# Fitting a helical minibinder to a Bacteroidales DUF4303 protein

A tryptophan juts from one helix of this target, a DUF4303 domain-containing protein from Bacteroidales. Beside it lie a leucine, a phenylalanine and a tyrosine, with many acidic residues nearby. The binder is a 72-residue helical miniprotein. All structures and binding effects described here come from computation, and none has been measured.

Target sequence: MSKKKKLDISLYKKEMLQLVNEAIEKMKTEKQDFEVFTICIYTDFNSCYSAVCLDRKEHSDKSLAKSRKWEEEQYQRYLMQGNLEQAELFKPSDEVRETNPSEFELSDFVSIENASFPENYEEDYSEECWEIATPILSEVAQIAYKEVKEKLRIHPLFELAINGEEDWYYPIIPIE

Starting binder: MESEIYRRLVRRYPDWTPEERALLETVFLAYEERLRERGSPETRGRMAAFWARRKALRVVRRRREREARRAA

Backbone model:
């Protein structure tokens, strides 16, 4: 009977709280004029890797405009081929913010290789990892929301999000 | 070269038809190409899967709603 090393729940929470604290302190020292519009805290279990990404509204608006231009180009390309259903994939949406953390102004602003996971974790644990990790990451996000709001400059429409198994952007609803 | 991230994404939708899977693949490849200058291949694949799911699901749902109304 082989023993599998499980996610170290308390270490994971500690790692993620430390990561959030590192992001906040770095923002205070290096980015004092950065008004936070969006922040995303994410974990990639396949790489044992977690990061924090931050965005400003001006950059988010520019990113959306760039995305809409690119989407319109793809839309027209498929229309010219007569491929109407494929063209529909690229009709621009009316999103009000960038939600892809890789498009944020400060993508992977701070990161950590999580020691709480065994190496090569992905094959045996991915779904079970998310069942365990999501409550913890949600708890970290609630704490982070309060800390960011208290300690950093934030936009009035500030939003904090976490990732999960099926999406990279789940905005949290702060508990207060 | 077939993406492992894409194969995992397809497995989440086992009841999609080949035509519906083609929509997913189209978006995935388009966003993977758009993101080619950003980060590692793994990061690009994860973000391409994010966009592929969002965009294709919208179209597939609309398609299935139309088919359901025509059958009724």
């Amino acid at each position: 009977m082989s023993k599998k090393k499980k996610l170290d729940i308390s270490l994971y929470k500690k790692e993620m709280l430390q990561l959030v604290n590192e992001a906040i302190e770095k923002m205070k020292t290096e980015k004092q004029d950065f008004e936070v519009f969006t922040i995303c805290i994410y974990t990639d279990f396949n790489s044992c890797y977690s990061a924090v990404c931050l965005d400003r509204k001006e950059h988010s608006d520019k990113s959306l405009a760039k995305s809409r231009k690119w989407e319109e180009e793809q839309y027209q390309r498929y229309l010219m081929q007569g491929n109407l259903e494929q063209a529909e994939l690229f009709k621009p949406s009316d999103e009000v913010r960038e939600t892809n953390p890789s498009e944020f102004e400060l993508s992977d602003f701070v990161s950590i290789e999580n020691a709480s996971f065994p190496e090569n974790y992905e094959e045996d644990y991915s779904e079970e990892c998310w069942e365990i990790a999501t409550p913890i990451l949600s708890e970290v996000a609630q704490i982070a929301y309060k800390e960011v709001k208290e300690k950093l400059r934030i936009h009035p429409l500030f939003e904090l999000a976490i990732n999960g198994e099926e999406d990279w952007y789940y905005p949290i609803i702060p508990i207060e | 070269m077939e993406s492992e991230i894409y194969r995992r994404l397809v497995r989440r939708y086992p009841d999609w038809t080949p035509e519906e899977r083609a929509l997913l693949e189209t978006v995935f490849l388009a966003y993977e190409e758009r993101l080619r200058e950003r980060g590692s291949p793994e990061t690009r694949g994860r973000m391409a899967a994010f966009w592929a799911r969002r965009k294709a699901l919208r179209v597939v749902r609309r398609r299935r709603e139309r088919e359901a109304r025509r059958a009724a």

Each candidate carries substitutions in the binder and is compared with the current lead, which at first is the starting design.

## 1. Arg34Glu and Arg62Ile

Q: Binder Arg34, in helix 2, touches target Ser67 and Trp70, while Arg62, in helix 3, pairs with target Glu88. What follows from Arg34Glu with Arg62Ile?

A: Predicted binding is sharply reduced, and no reliable complex emerges. Removing two positive charges and adding a negative one may suit this acidic surface poorly.

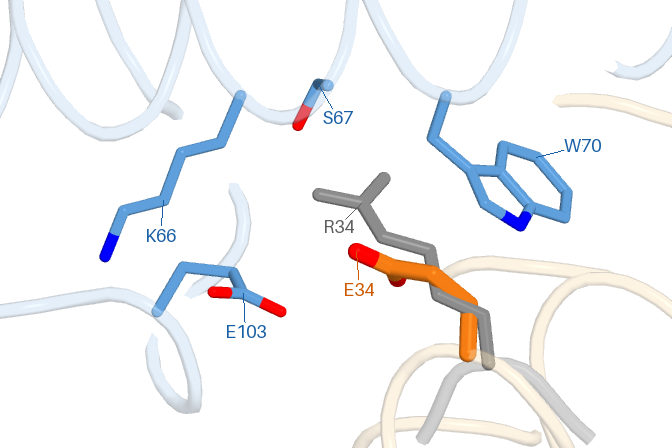
Arg34Glu near target Ser67, Trp70 and Glu103, with the old side chain gray, the new one orange and target residues blue. Only one of the repeated predictions is pictured each time, with dashes for its possible hydrogen bonds; a bond that most other predictions lack is treated as absent in the text.

## 2. Leu23Pro and Trp51Arg

Q: Binder Leu23, in helix 2, rests against target Glu85, Gln86 and Leu89, and Trp51, in helix 3, against target Asn100. How do Leu23Pro and Trp51Arg fare?

A: The pair is computed to be strongly unfavorable, leaving the binder's placement uncertain. Proline may distort helix 2, and arginine gives up a broad aromatic face; either could be responsible.

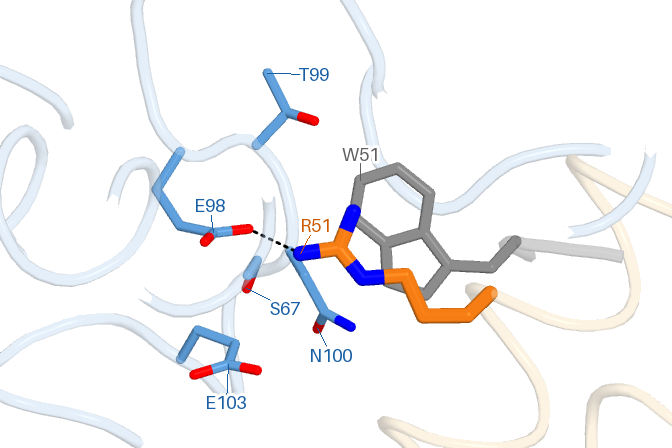
Trp51Arg near target Thr99, Asn100 and Glu103.

## 3. Leu23Ile

Q: Can an isomer, through Leu23Ile, take over the binder's contacts with target Glu85, Gln86 and Leu89?

A: Predicted affinity is far lower, with no dependable binding mode. Isoleucine branches closer to the backbone, so shape seems to matter here beyond hydrophobicity.

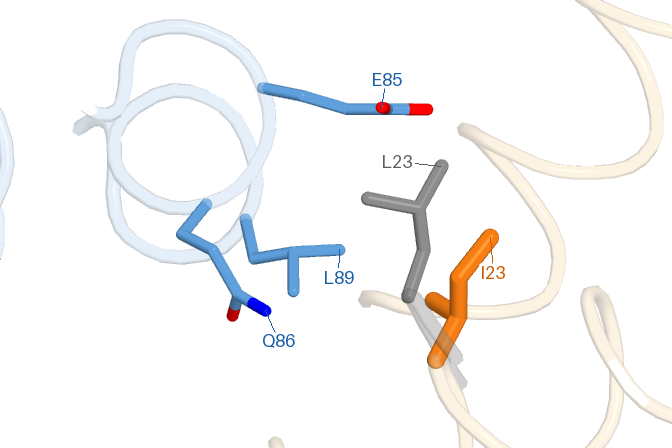
Leu23Ile beside target Glu85, Gln86 and Leu89.

## 4. Phe50Leu

Q: Binder Phe50, in helix 3, lies against target Asn100, Asp167 and Trp168. What does Phe50Leu do?

A: Predicted binding is essentially unchanged, so the current lead stays. Leucine keeps only the Trp168 contact, suggesting that a nonpolar group there suffices without a ring.

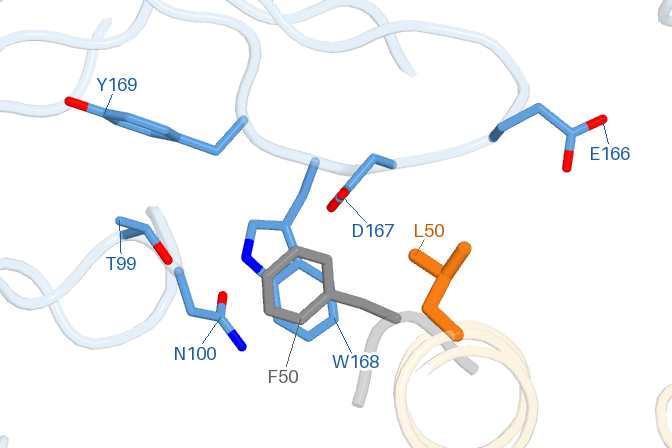
Phe50Leu near target Asn100, Asp167 and Trp168.

## 5. Leu23Trp and Arg58Tyr

Q: Binder Leu23 meets target Leu89 and its neighbors, and Arg58, in helix 3, hydrogen-bonds to the backbone of target Glu88. What comes of Leu23Trp with Arg58Tyr?

A: This candidate badly underperforms in silico and finds no convincing fit. Tryptophan may be too bulky for the leucine's place, though losing Arg58 could contribute.

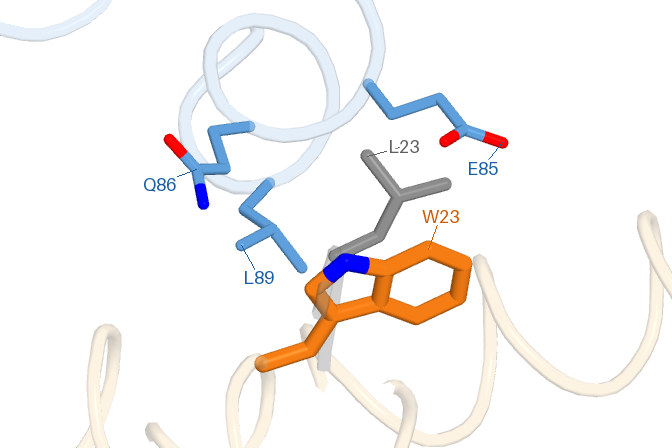
Leu23Trp beside target Glu85, Gln86 and Leu89.

## 6. Arg34Tyr and Arg62Glu

Q: Binder Arg34 hydrogen-bonds to target Ser67 and leans on Trp70, while Arg62 forms a salt bridge with target Glu88. What about Arg34Tyr with Arg62Glu?

A: The pair is predicted to strengthen binding and becomes the current lead. Tyr34 lies against Ser67 and Trp70, and binder Val27 and Tyr31 now reach target Phe90. Glu62 sits near the like-charged Glu88, so aromatic packing is the likelier benefit, although neither substitution is tested alone.

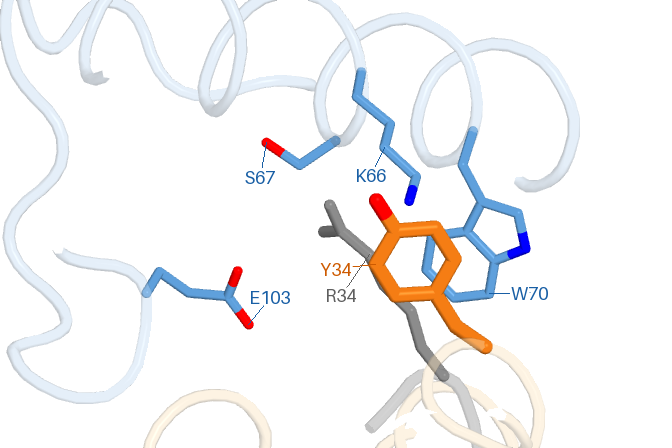
Arg34Tyr near target Ser67 and Trp70.

## 7. Lys55Arg

Q: Binder Lys55, in helix 3, forms a salt bridge with target Glu71. Does Lys55Arg, which keeps the charge, make a difference?

A: Predicted binding is improved, and Arg55 is carried forward. It retains the salt bridge and adds hydrogen bonds to the backbone of target Leu89 and Lys91. Arginine's branched tip can probably serve several partners at once.

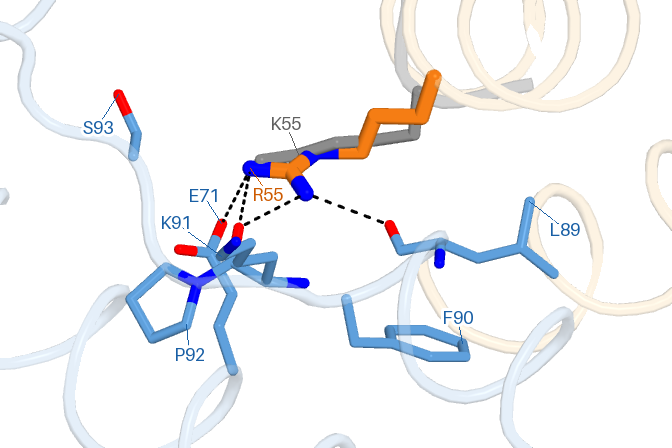
Lys55Arg among target Glu71, Leu89 and Lys91.

## 8. Arg38Thr

Q: Binder Arg38, in a loop, pairs with target Glu103 but also lies near target Lys66. How does Arg38Thr compare?

A: Predicted affinity is about the same, and the current lead is retained. Threonine only grazes Glu103. Losing an attraction and a repulsion together may roughly cancel out.

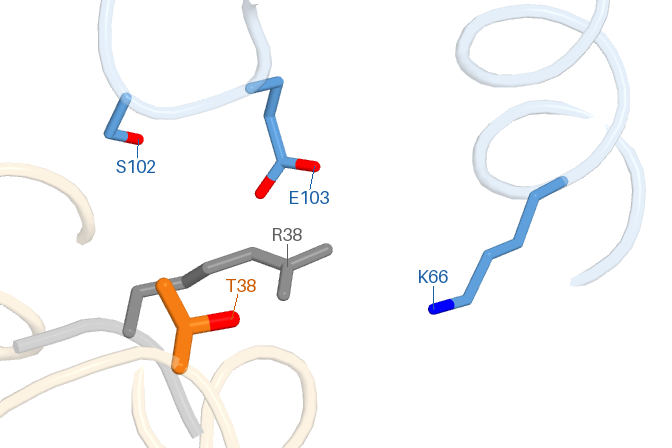
Arg38Thr near target Lys66 and Glu103.

## 9. Tyr34Arg and Arg55Gln

Q: Binder Tyr34 contacts target Ser67 and Trp70, and Arg55 links target Glu71 with the Leu89 and Lys91 backbone. What results from Tyr34Arg with Arg55Gln?

A: Predicted affinity is lower. Arg34 still touches Ser67 and Trp70, but Gln55 keeps only the bond to Leu89. The missing salt bridge is a plausible cost, as is the missing ring.

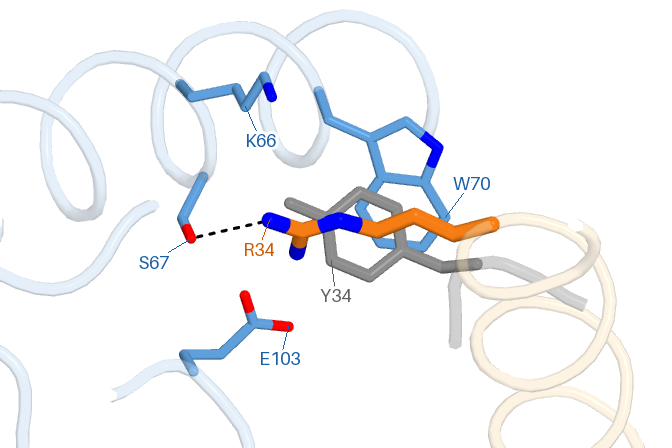
Tyr34Arg near target Ser67 and Trp70.

## 10. Leu23Pro and Arg55Phe

Q: Binder Leu23 and Arg55 both touch target Leu89, one through its side chain and one through a backbone hydrogen bond. How does Leu23Pro with Arg55Phe perform?

A: It is predicted to weaken binding severely, and no trustworthy arrangement results. Proline may disturb the helix, while phenylalanine cannot make arginine's polar bonds.

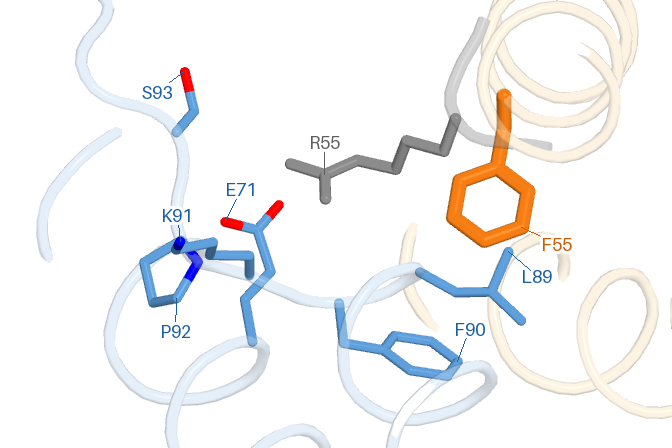
Arg55Phe, overlaid on the current lead's pose, near target Glu71, Leu89 and Lys91.

## 11. Tyr34Phe and Arg55His

Q: Binder Tyr34 hydrogen-bonds to the backbone of target Ser67, and Arg55 pairs with target Glu71. What is the effect of Tyr34Phe with Arg55His?

A: The combination is computed to be unfavorable. Phe34 preserves the packing but lacks the hydrogen-bonding hydroxyl. His55 contacts target Leu89 but loses Glu71 and Lys91, probably being too short and mostly uncharged. Either loss could matter.

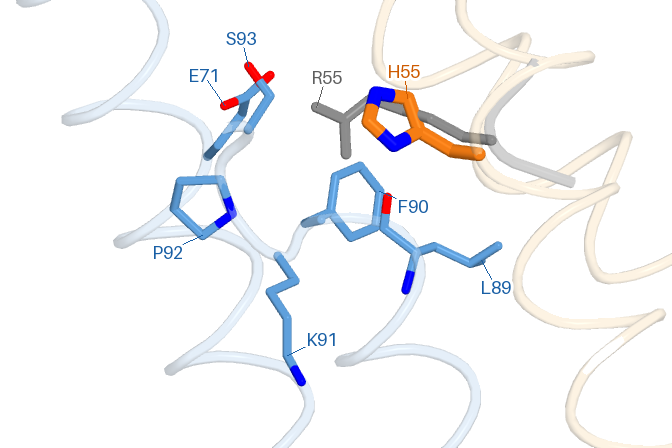
Arg55His near target Glu71, Leu89 and Lys91.

## 12. Arg8Glu

Q: Binder Arg8, in helix 1, only brushes target Asn46 and Glu123. What happens when Arg8Glu reverses its charge?

A: Predicted binding is about level, so the substitution is set aside. Glu8 gains a hydrogen bond to Asn46, but this peripheral position seems to contribute little.

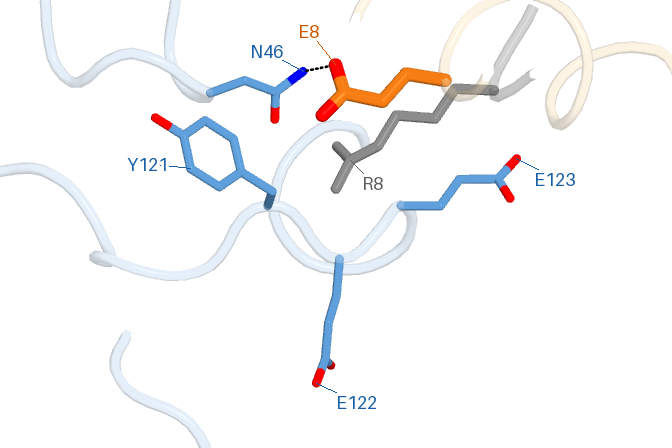
Arg8Glu near target Asn46 and Glu123.

## 13. Val27Ile and Arg38Lys

Q: Binder Val27, in helix 2, nestles against target Leu89 and Phe90, while Arg38 pairs with target Glu103. How do Val27Ile and Arg38Lys fare?

A: Predicted binding is greatly reduced, with no well-defined complex. Since position 38 tolerates threonine, crowding by the larger Ile27 is the stronger suspect, though this remains an inference.

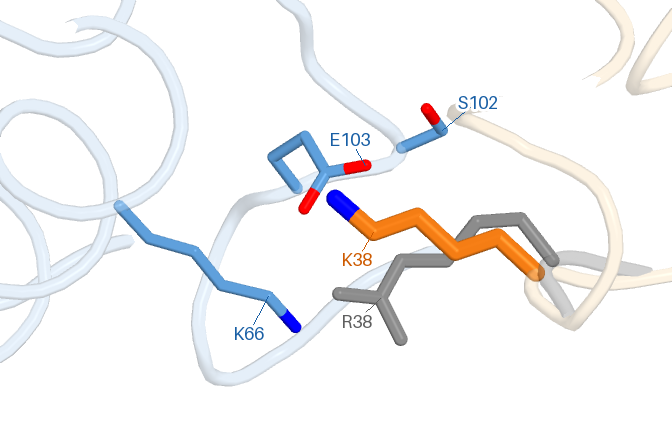
Arg38Lys, overlaid on the current lead's pose, near target Lys66 and Glu103.

## 14. Arg46Glu and Arg58Tyr

Q: In binder helix 3, Arg46 pairs with target Asp44 and touches Trp168, and Arg58 bonds to the target Glu88 backbone. What do Arg46Glu and Arg58Tyr bring?

A: The candidate underperforms in silico. Glu46 scarcely reaches Trp168, and Tyr58 makes only glancing contact with Glu88. The lost salt bridge and hydrogen bond probably share the cost.

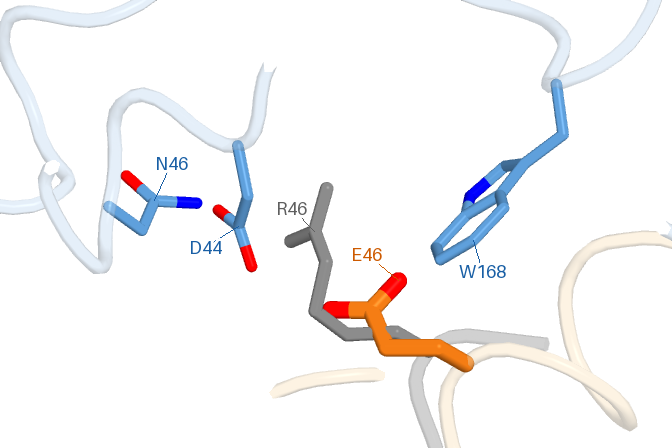
Arg46Glu near target Asp44 and Trp168.

## 15. Arg8Glu and Val27Ala

Q: Binder Arg8 skims target Asn46 and Glu123, and Val27 contacts target Leu89 and Phe90. What follows from Arg8Glu with Val27Ala?

A: This candidate outperforms the current lead in silico and replaces it. Glu8 lies against Glu123 despite their like charges, and Ala27 touches only Leu89. Binder Trp51 now meets target Trp70 and Phe90, and Thr26 meets target Tyr78, while binder Tyr31 loses target Glu71 and Phe90. Because Arg8Glu alone is neutral, the smaller Ala27 probably helps by letting these rings settle together.

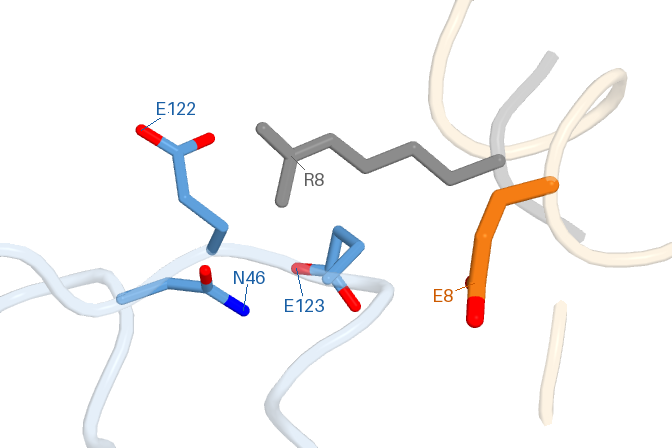
Arg8Glu near target Asn46, Glu122 and Glu123.

## 16. Arg54Leu and Arg66Gly

Q: In binder helix 3, Arg54 forms salt bridges with target Glu95 and Asp167, and Arg66 with target Glu85. How do Arg54Leu and Arg66Gly compare?

A: Predicted affinity is much lower, and the binder has no reliable placement. Neither new residue can pair with an acid, and glycine may also loosen the helix.

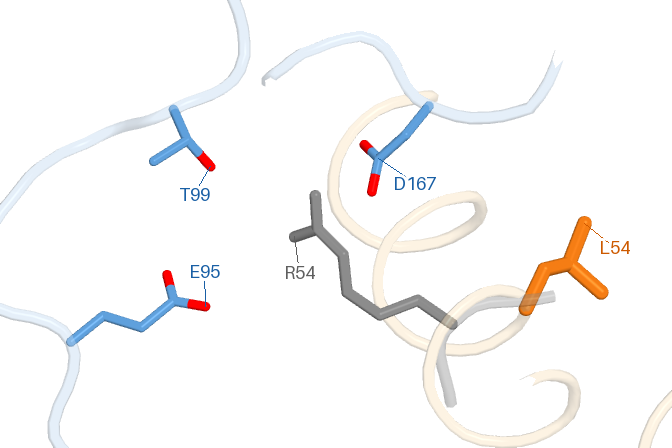
Arg54Leu near target Glu95, Thr99 and Asp167.

## 17. Arg54Val and Arg66Tyr

Q: What if Arg54Val and Arg66Tyr replace those same binder partners of target Glu95, Asp167 and Glu85?

A: These substitutions are also computed to be strongly unfavorable, with no credible complex. Both candidates remove the same charges, suggesting that at least one of the two arginines is important.

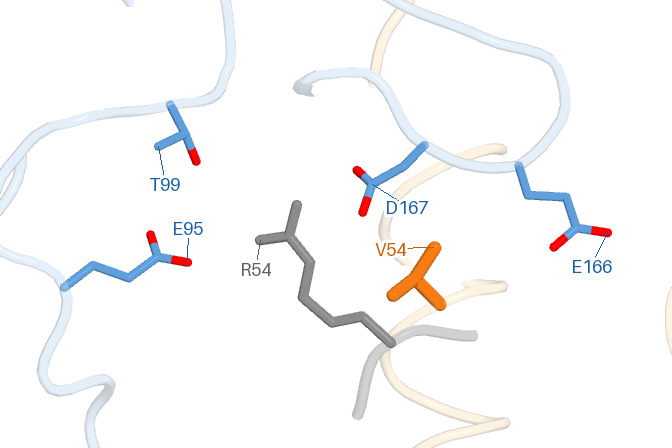
Arg54Val, overlaid on the current lead's pose, near target Glu95 and Asp167.

## 18. Leu23Ile

Q: Binder Leu23 still contacts target Glu85, Gln86 and Leu89. How does Leu23Ile behave now that Ala27 is one turn away?

A: It is predicted to weaken binding, though less drastically than before. Ile23 keeps Glu85 and Leu89 but loses Gln86, and binder Trp51 slips off target Trp70 and Phe90. The altered branching may shift how the helices sit.

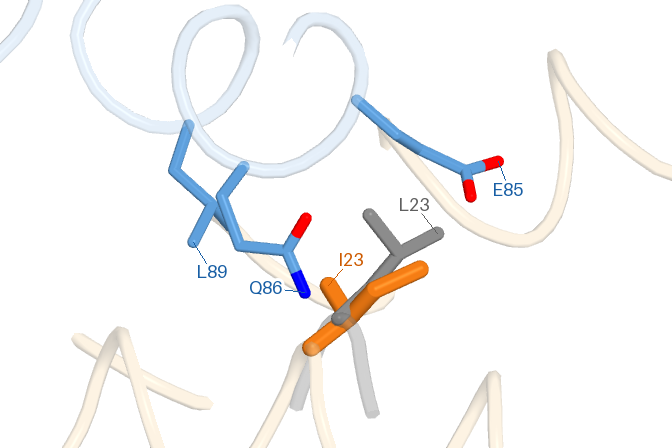
Leu23Ile beside target Glu85, Gln86 and Leu89.

## What this target wants from a binder

The best design overall is candidate 15, which carries Arg8Glu, Val27Ala, Arg34Tyr, Lys55Arg and Arg62Glu. Its predicted binding is greatly improved over the start, and its interface is modelled with confidence.

Final binder: MESEIYRELVRRYPDWTPEERALLETAFLAYEEYLRERGSPETRGRMAAFWARRRALRVVRERREREARRAA

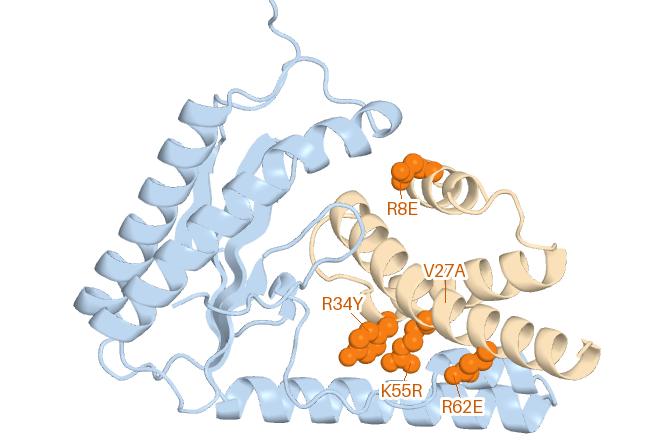
The final complex, with the target pale blue, the binder pale orange and side chains that differ from the start as orange spheres.

The predictions favor a close nonpolar fit to target Trp70, Leu89 and Phe90. On the binder, that means leucine at 23, a small residue at 27 and probably tyrosine at 34, with Thr26, Ala30 and Trp51 completing the contact.

Around this patch they favor arginines on binder helix 3. The clearest case is Arg55, which joins target Glu71 to nearby backbone. Evidence for Arg54 and Arg66, and for Arg46 and Arg58, comes only from paired substitutions. Binder positions 8, 38 and 50 tolerate the replacements tested alone, and the Arg62 salt bridge appears dispensable.

The predictions argue against proline, isoleucine or tryptophan at 23, probably against extra bulk at 27, and against stripping positive charge from where helix 3 meets target Glu71, Glu95 and Asp167.